# Designing a minibinder against an RNase H type-1 domain-containing protein

Target, an RNase H type-1 domain-containing protein: MTQVYIDAATRQDPLQSACGIIFRHDSDIVEYGEYLGDIDNHHAEWQSLIIALRLSLQNNYTSLLIKTDSKIVADSIHKKFVRKEAYKIYLQEYLALEPQFELVIIDWIPRTENKHADTIARRTLNRYS

Starting binder: NEMYDIFLKLANAKDKIAGVEKMQRELKALRVPKKYEKLKKLMEQALVIAHEEYLKSEDNGNSIVYQTLEKMPATIEKKAQ

Here is the predicted structure of the unmutated complex.
Amino acid sequence: MTQVYIDAATRQDPLQSACGIIFRHDSDIVEYGEYLGDIDNHHAEWQSLIIALRLSLQNNYTSLLIKTDSKIVADSIHKKFVRKEAYKIYLQEYLALEPQFELVIIDWIPRTENKHADTIARRTLNRYS
Amino acid sequence: NEMYDIFLKLANAKDKIAGVEKMQRELKALRVPKKYEKLKKLMEQALVIAHEEYLKSEDNGNSIVYQTLEKMPATIEKKAQ
């Protein structure tokens, strides 16, 4: 099973976001950062999840433990419901991708347990200054 | 199915640490048809994760167990066909 930590970093003036993703598979640790553009933190948290899923499929990781500090993302997936229209596309993408995996578990974690992914997201964001 | 029942027993256990350890032993001893051997190994990994999360908090461990329960019947049905 592959452990995947996801986080996003967002700054204002101008609005900019990036994600940080940590893959832990067979004692290997792989870091990934991506600039996401002029989107808010909630969009960035969702896009970080979708990117992690797509990268996992590219690497043939089909059993995932995804760790996020976004309670909204974790709760939305558990309930299979998103209230705000702007974010419904991400739940739809998740539900379309999930059957391609053998197992996907979303694990909500405190922010203090997600510092490595946060560091990658902020480092990535700073490179696009 | 017997793997589902193991995770359901854990979801209902009062002592989550003792409960997950007991369910790990039951799952390891469970014999399954060849077509479910990969799924059994995956469920064994899910119990290791649940055990680690129960050491941190009951809510984290329960989340792992409930997500695994939700997916197990559909996964078994697909592989049985």

All structures here, and all judgments of whether a change helps, harms or preserves binding, are computed rather than measured.

## Along the binder's third and fourth helices

Problem: Binder Lys78 has no steady target contact. Is glutamate in place of Lys78 favorable or unfavorable for binding?

Solution: Unfavorable, by prediction, so the starting design remains the current lead. The variant cannot be placed reliably on the target, which leaves the cause unclear.

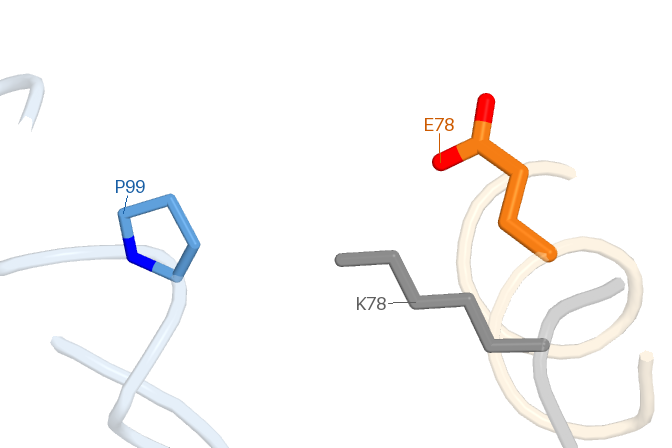
Glutamate (orange) in place of Lys78 (gray), overlaid on the earlier pose near target Pro99 (blue). Each close-up shows one of several predicted models, with close polar atoms joined by dashes; the description keeps to bonds found in a majority of the models.

Problem: Binder Ile64 rests against target Ile105 and Asp107. Where does a variant with methionine in place of Ile64 stand?

Solution: Behind the current lead in predicted binding. No trustworthy pose emerges to explain why.

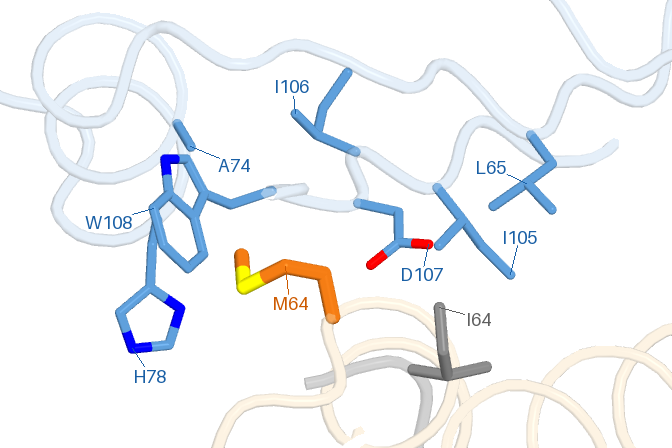
Methionine in place of Ile64, overlaid on the earlier pose near target Ile105 and Asp107.

Problem: Binder Ile49 touches target Leu65. Does asparagine in place of Ile49 enhance affinity?

Solution: No, predicted affinity is diminished. The variant's placement is uncertain, but a small polar amide may cover the hydrophobic leucine poorly.

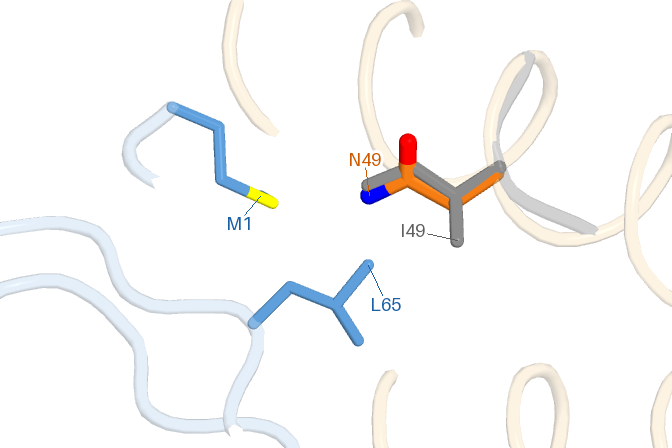
Asparagine in place of Ile49, overlaid on the earlier pose near target Met1 and Leu65.

Problem: Binder Lys38 lies against target Glu102 and forms a salt bridge with it. What is the likely effect of glycine in place of Lys38?

Solution: No real difference is predicted, and the current lead stays. Glycine makes no lasting contact, and binder Leu42 leaves target Leu103. The salt bridge apparently contributes little.

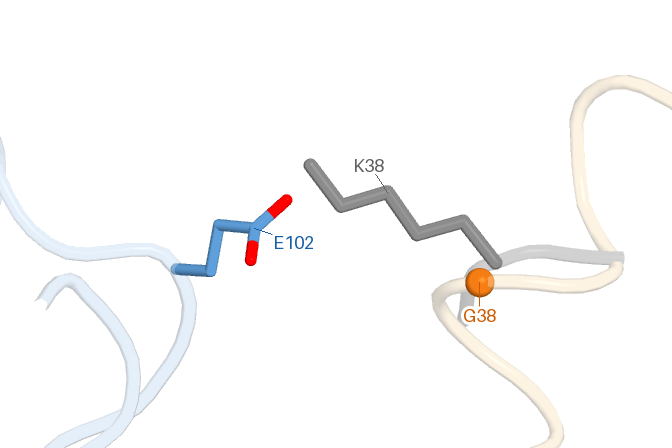
Glycine in place of Lys38, with target Glu102.

Problem: Binder Ala46, in the third helix, has no consistent target partner. What is the verdict on valine in place of Ala46?

Solution: Favorable: predicted binding is far stronger, and this becomes the current lead. Valine reaches target Ile105, probably filling a hydrophobic gap beside that strand. Binder Thr75 and Lys78 gain hydrogen bonds to the target backbone at Glu102 and Pro99, respectively, although binder Lys38 loses its bridge.

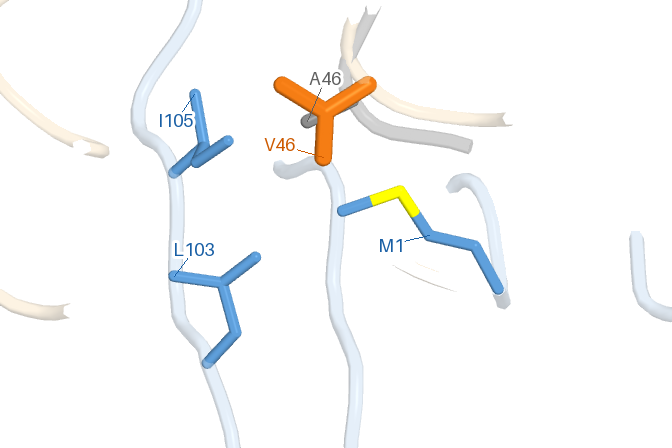
Valine in place of Ala46, with target Met1, Leu103 and Ile105.

Problem: Binder Ile49 now touches target Met1 and Leu65. Will the target be bound less tightly with histidine in place of Ile49?

Solution: No, more tightly in the model, and histidine is carried forward. It meets target Gln3 and Leu65, a mixed surface that plausibly suits a polar ring. Binder Asn60 also gains a hydrogen bond to the backbone of target Trp108.

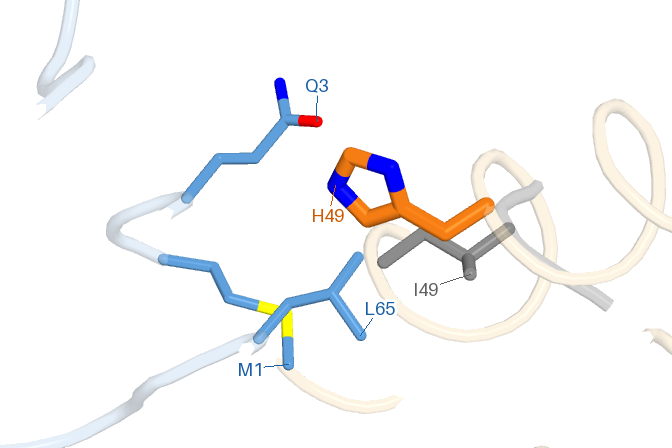
Histidine in place of Ile49, with target Met1, Gln3 and Leu65.

## The target's strands and the Glu102 loop

Problem: Binder Lys79 forms a salt bridge with target Glu102. Is glutamate in place of Lys79 favorable or unfavorable?

Solution: Neither; it is predicted to be neutral and is not kept. Two negative charges now sit close together, so charge pairing seems to matter little here.

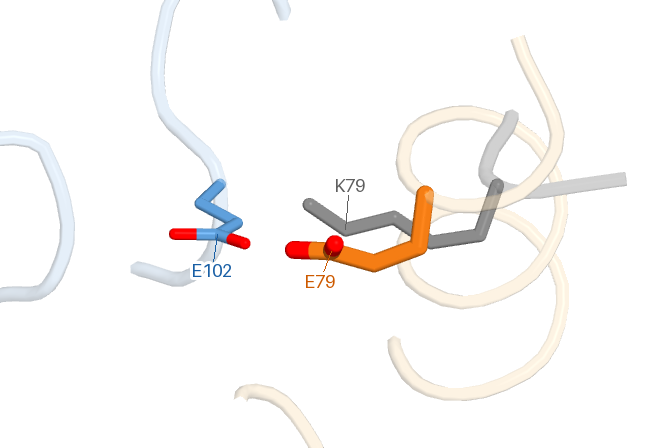
Glutamate in place of Lys79, with target Glu102.

Problem: Binder Gln67 touches target Ile105 and hydrogen-bonds to the backbone of target Ile106, while binder Lys79 pairs with target Glu102. Where does a variant with leucine in place of Gln67 and tryptophan in place of Lys79 stand?

Solution: Far behind the current lead in predicted binding. Leucine contacts target His78, Ile105 and Asp107, and tryptophan lies against target Glu102. Leucine's side chain cannot make the backbone hydrogen bond, a plausible cost, though this variant does not separate the two changes.

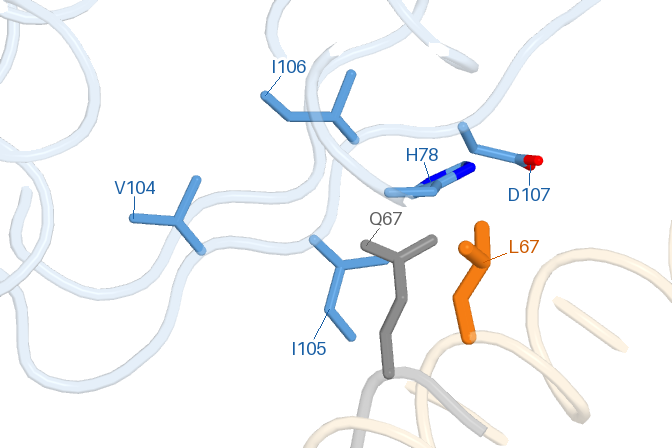
Leucine in place of Gln67, with target His78, Ile105, Ile106 and Asp107.

Problem: Binder His49 sits against target Gln3 and Leu65. Does asparagine in place of His49 enhance affinity?

Solution: No, computed affinity falls. Asparagine still touches the leucine and hydrogen-bonds to the glutamine, suggesting that the ring's broader packing is worth more than this bond.

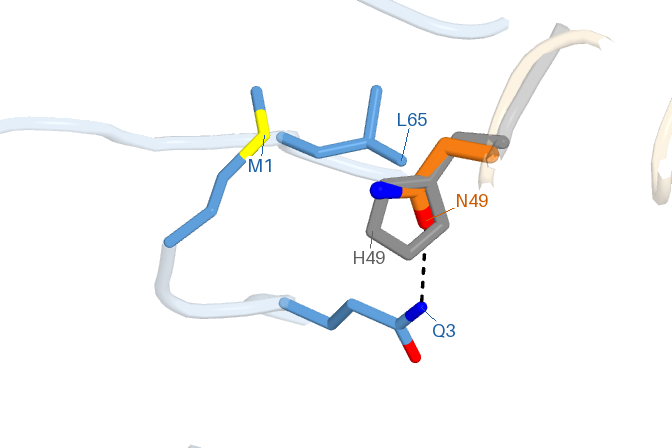
Asparagine in place of His49, with target Met1, Gln3 and Leu65.

Problem: Binder Ile64 now contacts only target Ile105. What is the likely effect of methionine in place of Ile64 in this setting?

Solution: Binding is expected to be about the same, so isoleucine stays. Methionine reaches target Leu65 as well as Ile105, without evident benefit. It fared worse in the starting design, so its effect seems to depend on its surroundings.

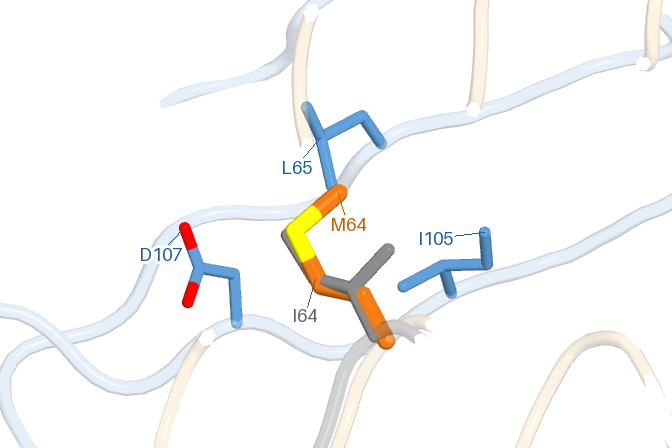
Methionine in place of Ile64, with target Leu65, Ile105 and Asp107.

## Around target Trp108 and Glu113

Problem: Binder Met23, in the second helix, makes no steady target contact, while binder Asn60 bonds to the backbone of target Trp108. What is the verdict on alanine in place of Met23 with arginine in place of Asn60?

Solution: Favorable: modelled binding is stronger, and both changes join the current lead. Arginine trades the backbone bond for a salt bridge with target Glu113, while binder Lys71 loses its bridge to target Glu98. Alanine has no target partner, making arginine the likelier contributor, though neither change is tested alone.

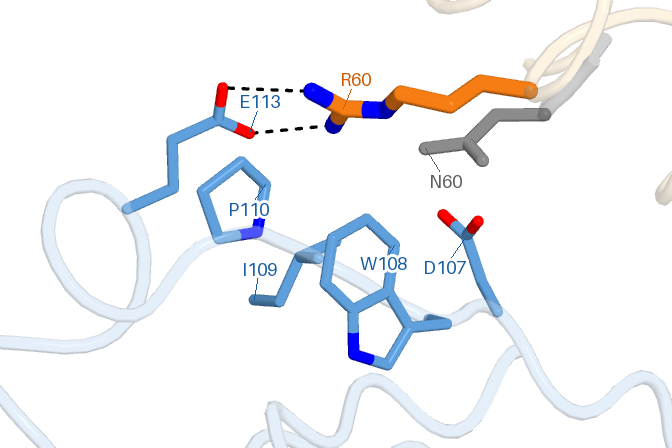
Arginine in place of Asn60, with target Trp108 and Glu113.

Problem: Binder Lys56 pairs with target Glu113, and binder Lys71 touches target Leu103 and hydrogen-bonds to the backbone of target Val104. Will binding loosen with arginine in place of Lys56 and valine in place of Lys71?

Solution: Yes, it is predicted to loosen, and neither change is kept. Binder Arg56 retains the bridge to target Glu113, but binder Arg60 loses its own. Valine only grazes the target strand and forfeits the hydrogen bond. Either change could be responsible.

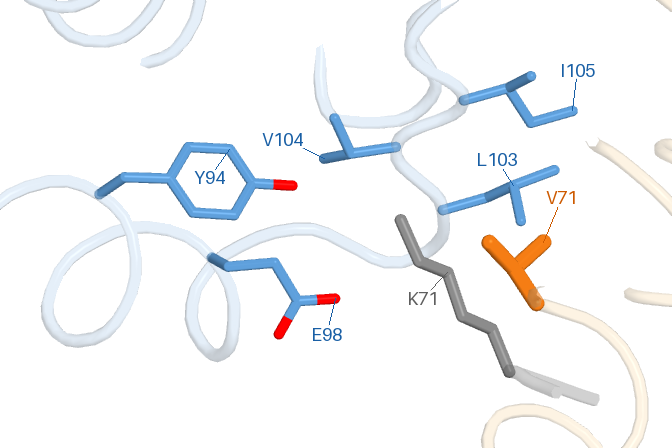
Valine in place of Lys71, with target Leu103, Val104 and Ile105.

Problem: Binder Arg60 forms a salt bridge with target Glu113. Is tryptophan in place of Arg60 favorable or unfavorable?

Solution: Strongly unfavorable, by prediction. Tryptophan settles against target His78 and Trp108, but aromatic packing apparently cannot replace the charge pair.

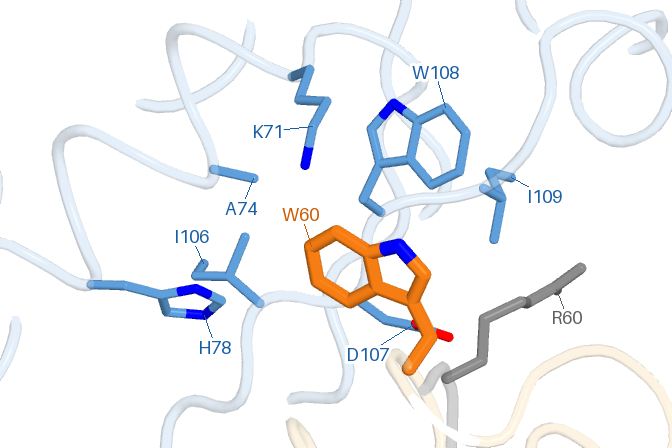
Tryptophan in place of Arg60, with target His78 and Trp108.

Problem: Binder Val46 touches target Met1 and Ile105, and binder Glu53 bridges to target Lys67 while lying against the like-charged target Asp107. Where does a variant with tyrosine in place of Val46 and arginine in place of Glu53 stand?

Solution: Far behind the current lead in computed binding. The binder adopts a different pose, with tyrosine touching target Leu65 and hydrogen-bonding to target Asp107, and arginine bridging to target Asp107 and Glu113. Tyrosine's bulk or the charge reversal may disrupt the earlier fit, despite these attractive-looking contacts.

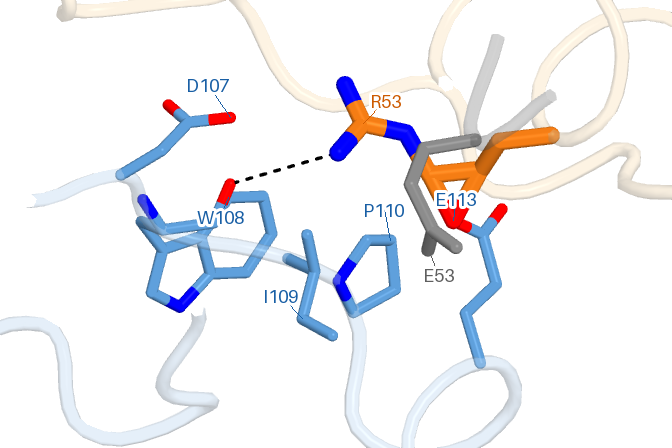
Arginine in place of Glu53, with the old binder overlaid on the new pose near target Asp107 and Glu113.

Problem: Binder Arg60 still pairs with target Glu113 in the current lead. Does glutamate in place of Arg60 enhance affinity?

Solution: No, predicted affinity drops sharply. Glutamate merely brushes target Trp108 and Pro110. An acid cannot pair with target Glu113, which supports a preference for positive charge here.

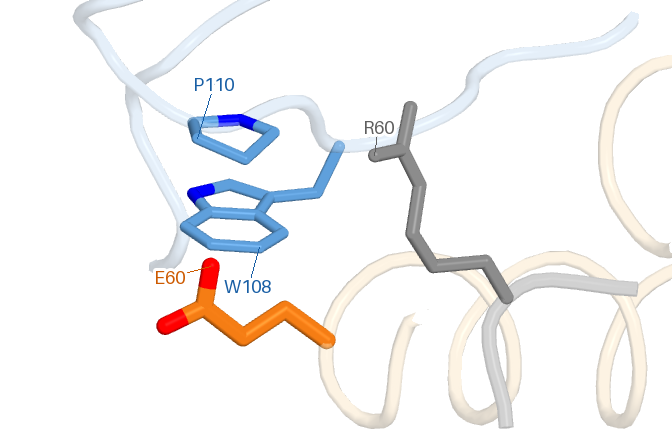
Glutamate in place of Arg60, with the old binder overlaid on the new pose near target Trp108 and Pro110.

## The central strands and their flanks

Problem: Binder Gln67 contacts target Ile105 and the backbone of target Ile106. What is the likely effect of methionine in place of Gln67?

Solution: A large loss of binding is predicted. Methionine touches target His78 instead, and the backbone hydrogen bond disappears. Both nonpolar replacements tried here lose that bond, suggesting that glutamine's amide anchors the helix to the strand.

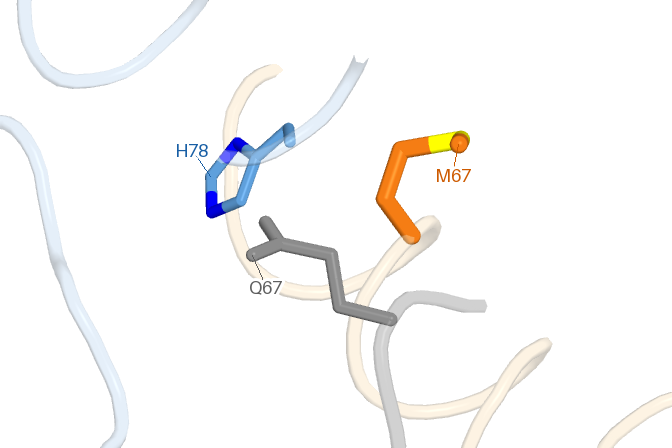
Methionine in place of Gln67, with the old binder overlaid on the new pose near target His78.

Problem: Binder Leu42 nestles among target Met1, Ser63, Glu102 and Leu103. What is the verdict on phenylalanine in place of Leu42?

Solution: Unfavorable: modelled binding is far weaker. The ring exchanges target Glu102 for target Leu64, while binder Val46, Glu53 and Ile64 lose contacts with target Met1, Lys67 and Ile105, respectively. The extra bulk probably unsettles the neighboring fit.

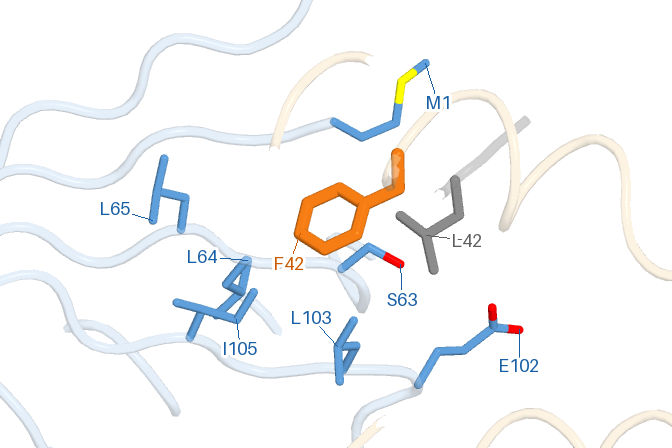
Phenylalanine in place of Leu42, with target Met1, Ser63, Leu64 and Leu103.

Problem: Binder Arg60 and Lys79 form salt bridges with target Glu113 and Glu102, respectively. Will the target be held less tightly with proline in place of Arg60 and leucine in place of Lys79?

Solution: Yes, far less tightly, by prediction. Proline finds no steady partner, leucine rests against target Glu102, and the pose shifts. Proline removes a charge pair and may distort the fourth helix, though this variant alone cannot assign the blame.

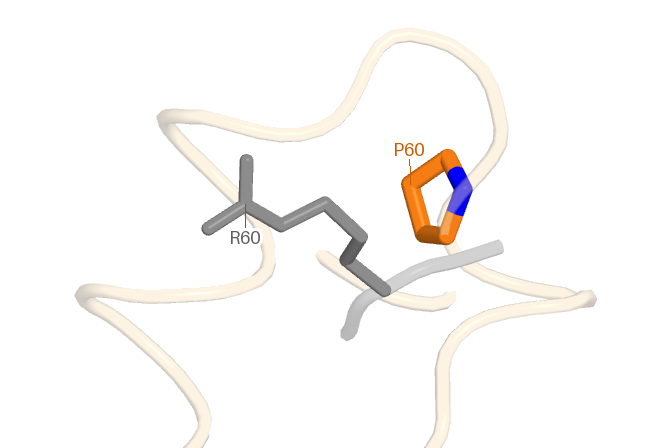
Proline in place of Arg60, with the old binder overlaid on the new pose and no target residue close enough to draw.

Problem: Binder Lys79 both touches target Glu102 and pairs with its charge. Is leucine in place of Lys79, on its own, favorable or unfavorable?

Solution: Favorable in the prediction, and it is kept, which points to proline as the trouble in the preceding variant. Leucine still touches target Glu102, which also gains a bridge from binder Lys38 and contact with binder Lys78. Leucine's packing and its taste for helices may matter more than the lost charge.

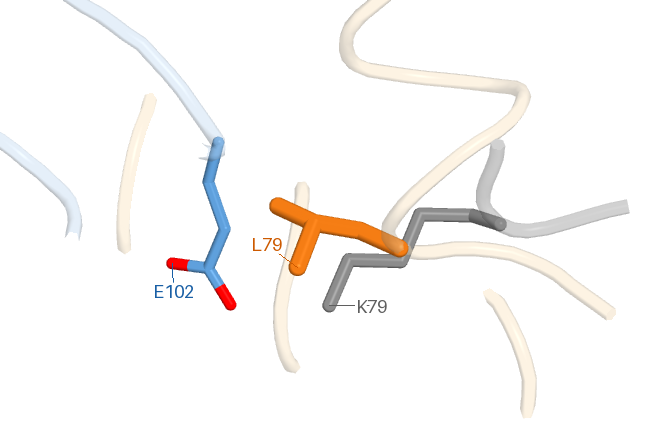
Leucine in place of Lys79, with target Glu102.

## The whole interface

The best design overall carries Ala23, Val46, His49, Arg60 and Leu79, and is predicted to bind far better than the start, with a confidently modelled interface.

Final binder: NEMYDIFLKLANAKDKIAGVEKAQRELKALRVPKKYEKLKKLMEQVLVHAHEEYLKSEDRGNSIVYQTLEKMPATIEKLAQ

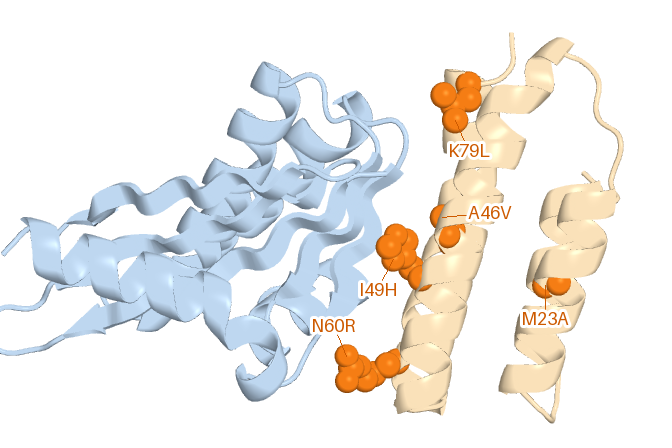
The final complex, with the target pale blue, the binder pale orange and side chains that differ from the start as orange spheres.

Against the target's strands and nearby Met1, the predictions favor moderately sized hydrophobic side chains, binder Leu42 and Val46, beside a polar ring at binder position 49. They also favor side chains that hydrogen-bond to the target backbone, notably binder Gln67 and probably Lys71, with binder Thr75 and Lys78 extending that pattern.

On the flanks, they favor arginine at binder position 60, facing target Glu113, and leucine at position 79, facing target Glu102, where salt bridges seem dispensable. In the binder, they argue against phenylalanine at 42, asparagine at 49, nonpolar replacements at 67, glutamate at 78, and tryptophan, glutamate or proline at 60, as well as tyrosine at 46 combined with arginine at 53.